The site on this S-adenosylmethionine-dependent methyltransferase from Eubacteriales poses a problem of mixed chemistry. Its β-strands and neighbouring loops present aromatic and aliphatic side chains among charged ones, so a binder has to cover greasy surface while accommodating both acids and bases. All structures and binding effects here are computed estimates that experiments would have to confirm.

Target sequence: MRYLKFEDKTFSFVYSYNSVFHMRKEDVLKSINEMKRVLKPRGLLSVNFLTTKDSRYGTGLDIGENQYEQMERNTPVIHSYFEECEPDTYFEDMEILHKEIRVLERMDEGEKIRQGFVDYIVKKL

Starting nanobody (VHH): EVQLVESGGGLVQAGGSLRLFCAASGFTFSSPWRAWLRQAPGKRREWVALITSSGNTYYADSVKDRFTISRDNAKNTVSLQMNSLKPEDTAIYFCARDDGGGELLWGQGTQVTVSS

Here is the predicted structure of the unmutated complex.
């Protein structure tokens, strides 16, 4: 996700859900900047981030800055966890249309887990 | 099973009006937004109107002041009132939502054709 093969200002709507936080935060920033680049002026980006309210926060191998290596189907995957205000800095050059803290419960292998997200809808100026 | 179904499309003369409807079923979580997108022949799908969970509405520049998105949470429906239609509004219209499961969902779409 760090580099997209699309030209600048290609899409009026970019959607990225349950995607960007599976990498280190420096790479999250690169991915957000690529989504902004391919978005048309006045286009919309819908994106979510994993928050520290998530029940898996703090588990696995701590690699600093609320980043953890956690097992996904026997594969170690980086998970970046955010304070609820932390991703605001990604969007200082955009208009935040909607921001929502969401806590979802789902069943995983017979156990109830709590997922914590912050959802953004932003508009490119 | 989750499902979105668009309806209300048709053939209309320029300057006319149509109202589109989107029915949703099978969802267990609320969405932070509901939207209408459209796809004209040979073009990429583009957003047209969006309504947030807080009820705020936003429109693409090309349709602002002519289209109105609204929702009825009790009926789990979203509608798009389209006034002062122009031939360039001809497209397949899709409603879309985020379901919290990592998918952007939309229905089969409804055709709107505006004749001059």
């Amino acid at each position: 996700m760090r580099y997209l093969k699309f030209e600048d200002k290609t899409f009026s709507f970019v959607y990225s859900y349950n995607s960007v936080f599976h990498m280190r935060k420096e790479d999250v920033l690169k991915s957000i900047n690529e989504m902004k680049r391919v978005l048309k002026p006045r286009g919309l980006l819908s994106v979510n981030f994993l928050t520290t309210k998530d029940s898996r926060y703090g588990t696995g191998l701590d690699i600093g800055e609320n980043q953890y290596e956690q097992m996904e189907r026997n594969t170690p995957v980086i998970h970046s966890y955010f304070e609820e205000c932390e991703p605001d800095t990604y969007f200082e050059d955009m208009e935040i249309l909607h921001k929502e803290i969401r806590v979802l419960e789902r069943m995983d292998e017979g156990e109830k887990i709590r997922q914590g997200f912050v959802d953004y809808i932003v508009k490119k100026l | 099973e989750v499902q979105l179904v668009e309806s209300g499309g048709g053939l209309v003369q320029a300057g006319g009006s149509l109202r589109l409807f989107c029915a949703a079923s099978g969802f267990t979580f609320s969405s932070p937004w509901r939207a209408w997108l459209r796809q004209a022949p040979g073009k990429r799908r583009e957003w047209v109107a969006l309504i947030t969970s807080s009820g705020n509405t936003y429109y693409a520049d090309s349709v602002k002041d002519r289209f109105t998105i609204s929702r009825d949470n009790a009926k789990n429906t979203v509608s798009l009132q389209m006034n002062s239609l122009k031939p360039e509004d001809t497209a397949i219209y899709f409603c879309a939502r985020d379901d919290g499961g990592g998918e952007l969902l939309w229905g089969q779409g409804t055709q709107v054709t505006v004749s001059s």

Numbering is sequential along each chain, with no antibody scheme applied. Initially, the binder's CDR1 residue Trp33 lies across the target's Phe13, Tyr15 and Ile121, while framework Trp47 covers the target's Ser12, Phe13 and Leu44. CDR2 meets the target's Leu97, His98 and Glu100, and CDR3 rests on its Tyr15. This design is the first running best.

## Variant 1: F29Y + W33F

F29Y + W33F is predicted to bind about as well as the start, which remains the running best. In CDR1, Phe33 keeps tryptophan's contacts with the target's Phe13, Tyr15 and Ile121 but cannot hydrogen bond to its Ser46. Tyr29 finds no steady partner, where phenylalanine grazed the target's Arg102. Aromatic coverage may matter more at position 33 than the hydrogen bond.

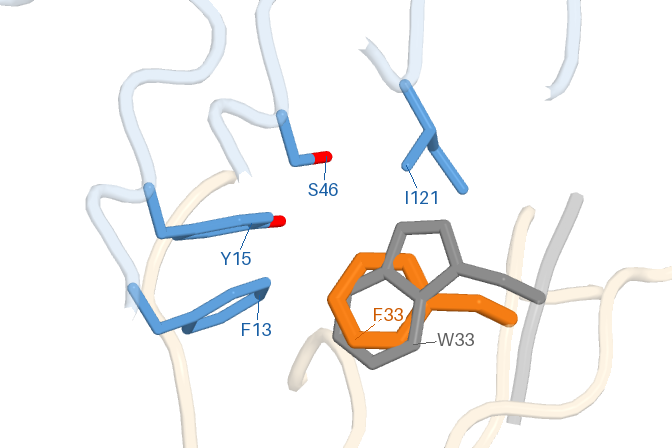
W33F beside the target's Phe13, Tyr15, Ser46 and Ile121, with the old side chain gray, the new one orange and target residues blue. Throughout, dashed lines are the polar contacts of just the one model drawn; some don't hold up in repeat predictions, and the text doesn't count them.

## Variant 2: F29W + L104V

With F29W + L104V, predicted binding is essentially unchanged, and neither mutation is kept. Trp29 gives up the faint touch on the target's Arg102 despite its larger ring. In CDR3, Val104 meets the target's Tyr15 as leucine did, so the shorter side chain appears sufficient for that contact.

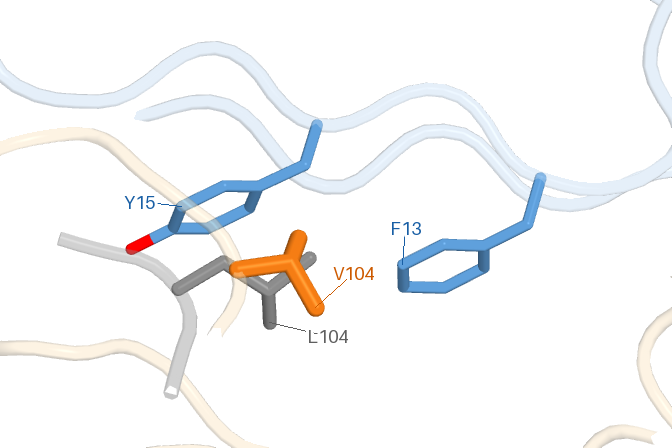
L104V with the target's Phe13 and Tyr15.

## Variant 3: W33F + N56S

W33F + N56S also makes no appreciable difference to predicted binding, so the start stands. Phe33 again preserves the hydrophobic contacts and loses the bond to the target's Ser46. CDR2 position 56 has no consistent partner as asparagine or serine.

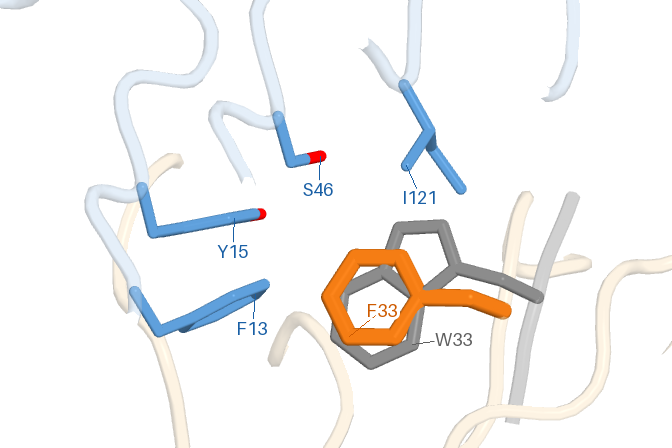
W33F among the target's Phe13, Tyr15, Ser46 and Ile121.

## Variant 4: F29Y + D99W

F29Y + D99W is predicted to bind better and becomes the running best. Tyr29 now lies against the target's Arg102, a favourable pairing of ring and cation, and the binder's Trp47 gains a hydrogen bond to the target's Arg42 backbone. Neither aspartate nor tryptophan at CDR3 position 99 touches the target steadily. Any contribution from Trp99 may therefore come through loop shape, though the pair cannot be separated here.

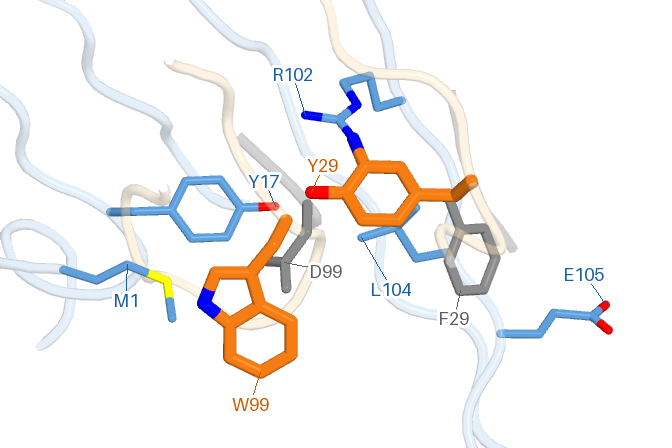
F29Y and D99W with the target's Tyr17, Arg102 and Leu104.

## Variant 5: T52N + G102M

T52N + G102M is predicted to bind far worse and is dropped. In CDR2, Asn52 retains threonine's contact with the target's His98 and adds a hydrogen bond to its Leu97 backbone. Met102 only skims the target's Tyr15 and Tyr17, much as glycine did. Elsewhere, the binder's Ser30 loses its backbone bond to the target's Arg102. CDR3 may need glycine's flexibility, but either mutation could be responsible.

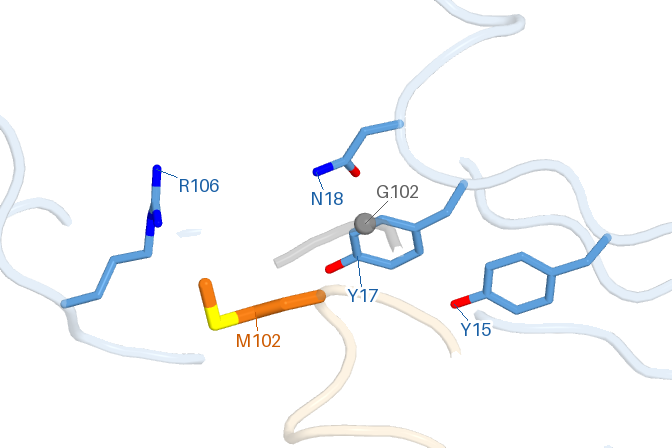
G102M near the target's Tyr15, Tyr17 and Asn18.

## Variant 6: L104M

On its own, L104M is predicted to bind better, and it joins the running best. Leucine touched the target's Tyr15, whereas methionine reaches Phe13 as well. A long, flexible side chain with a polarizable sulfur plausibly fits these rings more closely. CDR3 also gains contacts, with Asp98 meeting the target's Tyr17 and the Gly100 backbone hydrogen bonding to its Asn18.

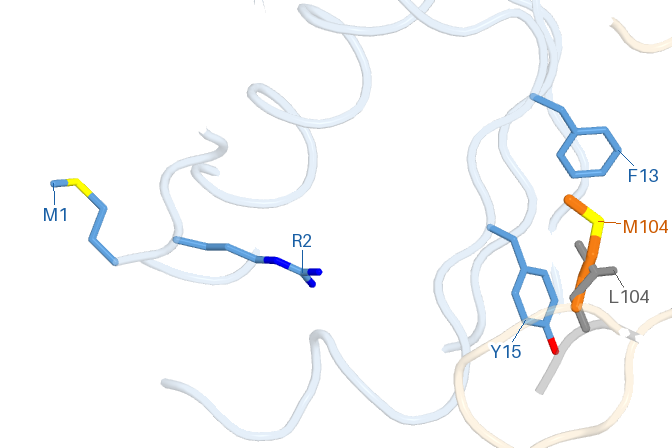
L104M alongside the target's Phe13 and Tyr15.

## Variant 7: E103L

E103L is predicted to bind much worse and is set aside. This CDR3 glutamate only brushed the target's Tyr15, and the leucine actually gains a backbone hydrogen bond to it. The binder's Trp47 loses its bond to the target's Arg42 backbone, but the contacts do not readily explain so large a decline.

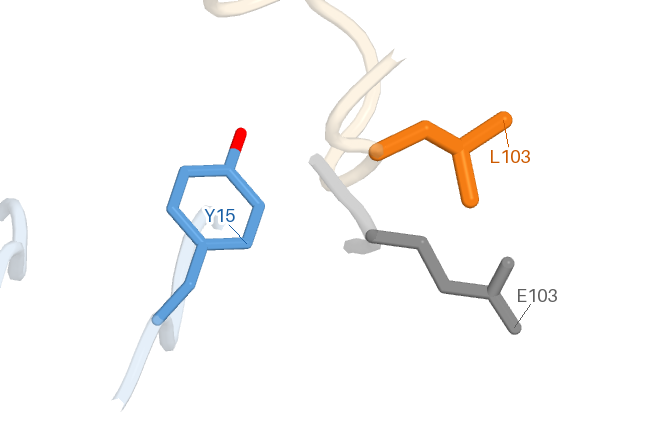
E103L next to the target's Tyr15.

## Variant 8: L50Y + M104I

For L50Y + M104I, the prediction is far worse binding, and both are discarded. Leu50 in CDR2 had nestled against the target's Leu44 and Ile121, and Met104 against its Phe13 and Tyr15. The variant cannot be placed reliably, so its contacts are unknown. Crowding by tyrosine and a poor fit of branched isoleucine are both possible.

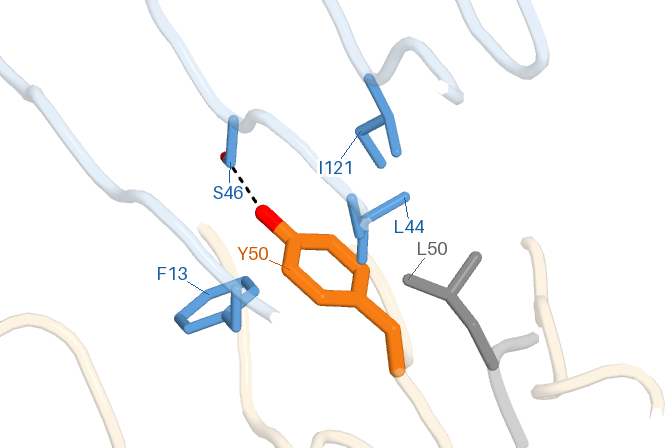
L50Y with the target's Phe13, Leu44, Ser46 and Ile121.

## Variant 9: Y58N + E103D

The pair Y58N + E103D is predicted to bind worse and goes no further. In CDR2, Tyr58 lay against the target's Leu97 and hydrogen bonded to its backbone. Asparagine keeps the contact but bonds to the target's Lys123 instead, perhaps a poor exchange. Asp103 stays marginal to the target's Tyr15, although shortening this acid could also contribute.

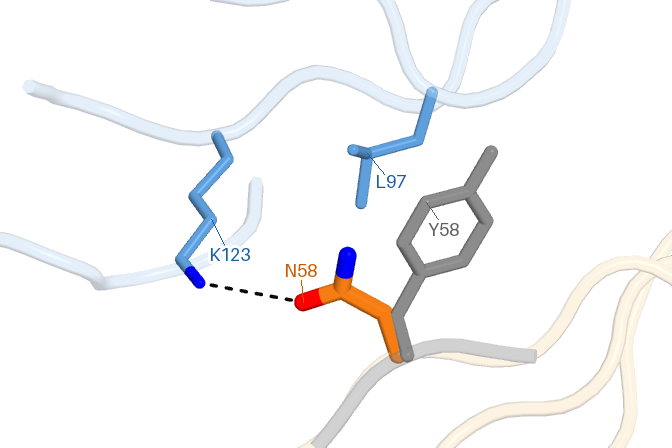
Y58N with the target's Leu97 and Lys123.

## Variant 10: G100R

G100R is predicted to bind worse, so glycine stays. The CDR3 backbone bond to the target's Asn18 disappears, and arginine merely grazes its Tyr17. The binder's Asp98 also loses hold of the target's Tyr15 and Tyr17. A long cation seems to unsettle the loop at this aromatic surface.

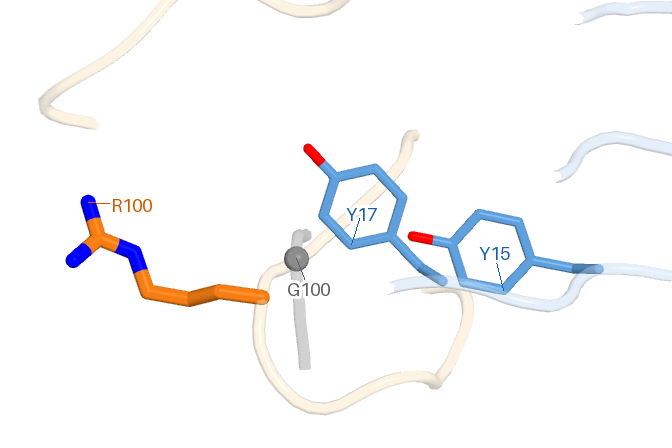
G100R near the target's Tyr15 and Tyr17.

## Variant 11: S53T + W99V

With S53T + W99V, the design is predicted to bind far worse, and the running best holds. Ser53 in CDR2 hydrogen bonded to the target's His98 and Glu100, but threonine keeps only Glu100. Val99, like tryptophan here, hardly reaches the target's Tyr15. The binder's Asp98 loses a salt bridge to the target's Arg102, suggesting a disturbance of CDR3 that cannot be assigned to either mutation alone.

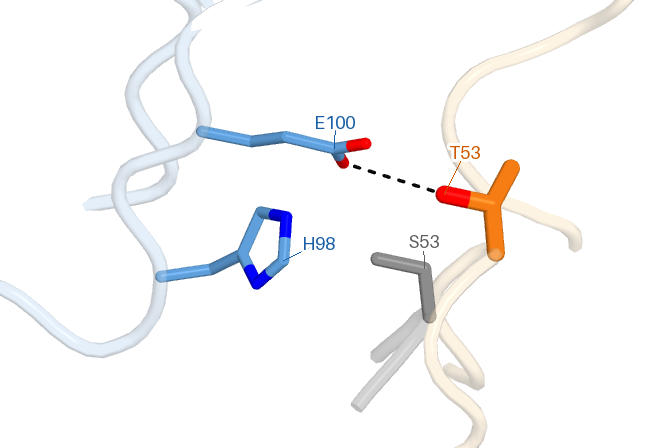
S53T beside the target's His98 and Glu100.

## Variant 12: Y29F + W99D

Y29F + W99D, which restores the starting residues, is predicted to bind worse and is not adopted. Position 29 slips from firm to glancing contact with the target's Arg102, and position 99 loses its light touch on the target's Tyr15. The Asp98 salt bridge goes too. The tyrosine and tryptophan pair thus still appears useful alongside Met104.

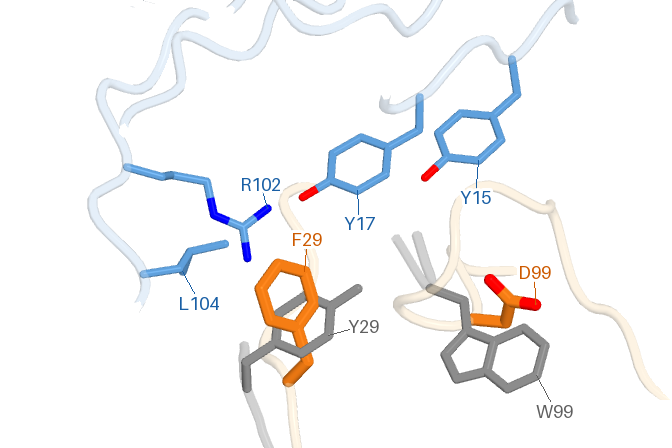
Y29F and W99D with the target's Tyr15, Tyr17, Arg102 and Leu104.

## Variant 13: W99V

W99V alone is predicted to bind far worse, so tryptophan remains, and S53T is not needed to explain variant 11. Valine gives up only a slight contact with the target's Tyr15, yet the binder's Tyr29 leaves the target's Arg102 and Leu50 leaves its Leu44. These distant changes suggest that Trp99 supports the binder's conformation or seating.

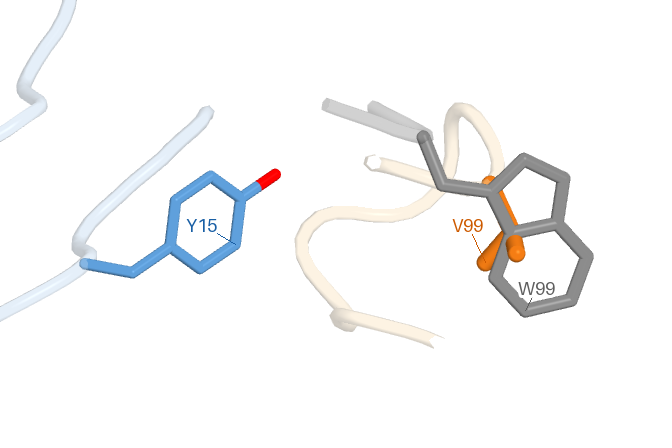
W99V near the target's Tyr15.

## Variant 14: Y58W

Y58W is predicted to bind much worse and is not carried forward. Tryptophan abandons the target's Leu97 for its Leu44 and hydrogen bonds to its Arg42 backbone, while the binder's Trp47 loses its own bond there. Taken with Y58N, this suggests that tyrosine's length and hydroxyl particularly suit the Leu97 backbone.

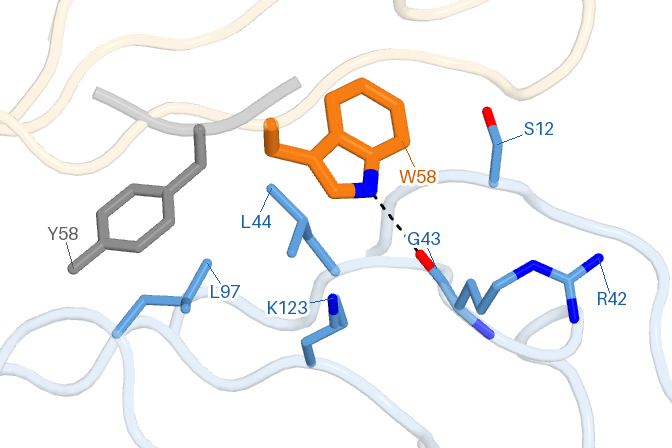
Y58W with the target's Arg42, Leu44, Leu97 and Lys123.

## Variant 15: S54D + G100L

S54D + G100L is predicted to bind better, making it the running best. Leu100 preserves glycine's backbone bond to the target's Asn18 and adds contact with its Tyr17 and Phe117. A nonpolar side chain plausibly suits these rings better than arginine did. In CDR2, Asp54 settles against the target's His98, which serine only skimmed, so either mutation or both may account for the gain.

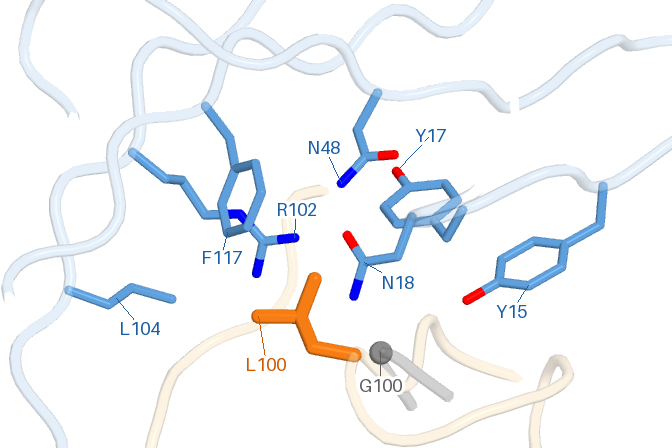
G100L among the target's Tyr17, Asn18 and Phe117.

## Variant 16: D98I

D98I is predicted to bind far worse, and aspartate is retained. This CDR3 acid touched the target's Tyr17 and formed a salt bridge with its Arg102, despite lying near its like-charged Asp119. Isoleucine contacts the target's Tyr15 instead, the binder shifts, and Ser30 loses its backbone bond to Arg102. The salt bridge probably helps fix the orientation, outweighing the repulsion.

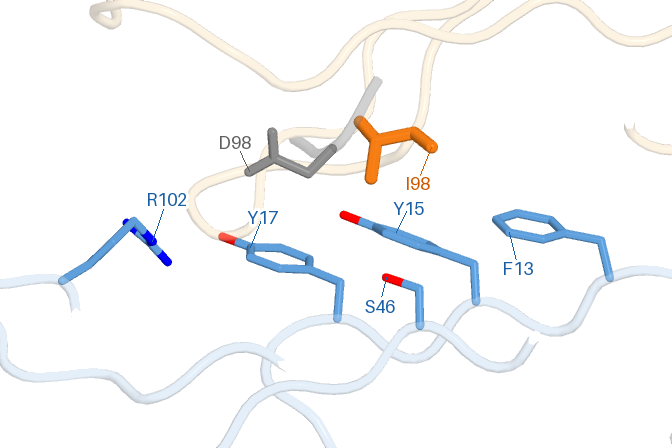
D98I with the target's Tyr15, Tyr17 and Arg102.

## Variant 17: S53R

S53R leaves predicted binding about level, and serine stays. Arginine trades hydrogen bonds to the target's His98 and Glu100 for a salt bridge with Glu100, but also approaches its positively charged Arg102. The binder's Ser30 and Asp54 lose contacts as well, so gains and costs may cancel.

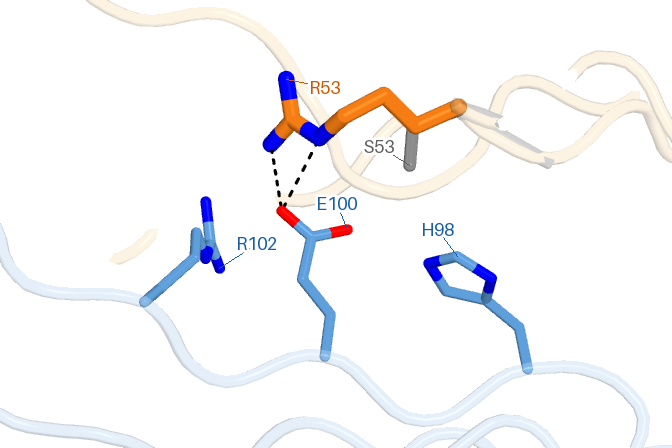
S53R beside the target's His98, Glu100 and Arg102.

## The resulting design

The best design overall comes from variant 15 and carries F29Y + S54D + D99W + G100L + L104M. It is predicted to bind far better than the start, with a confidently modelled interface. In this model, Tyr29 rests on the target's Leu104 rather than Arg102, and the Trp99 backbone hydrogen bonds to the target's Tyr15.

Final sequence: EVQLVESGGGLVQAGGSLRLFCAASGFTYSSPWRAWLRQAPGKRREWVALITSDGNTYYADSVKDRFTISRDNAKNTVSLQMNSLKPEDTAIYFCARDWLGGEMLWGQGTQVTVSS

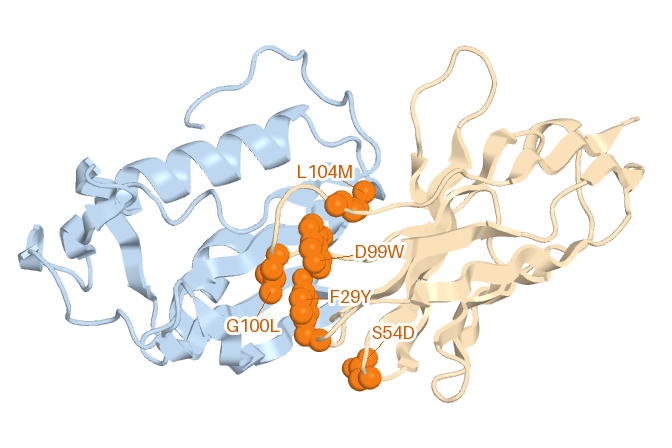
The final complex, with the target pale blue, the binder pale orange and side chains that differ from the start as orange spheres.

## What this target wants

The predictions favor hydrophobic coverage of the target's Phe13, Tyr15, Leu44 and Ile121. The binder supplies this through an aromatic at 33, Trp47, Leu50 and a flexible methionine at 104. Leucine at 100 extends the coverage to the target's Tyr17 and Phe117, though it was tried only with Asp54. Tryptophan is favored at 99 despite little direct contact, and Tyr29 only in its company.

Around that core, the predictions favor specific polar partners: the binder's Asp98 for the target's Arg102, Tyr58 for its Leu97 backbone, and serine or arginine at 53 for its Glu100. Framework Asp61 also pairs with the target's Arg42, although it was never varied.

They argue against isoleucine at 98, valine at 99, arginine at 100, leucine at 103 and tryptophan at 58. T52N + G102M, L50Y + M104I and Y58N + E103D are disfavored as pairs. A new contact alone is a poor guide, since several variants gain one, lose others elsewhere and are predicted to bind worse.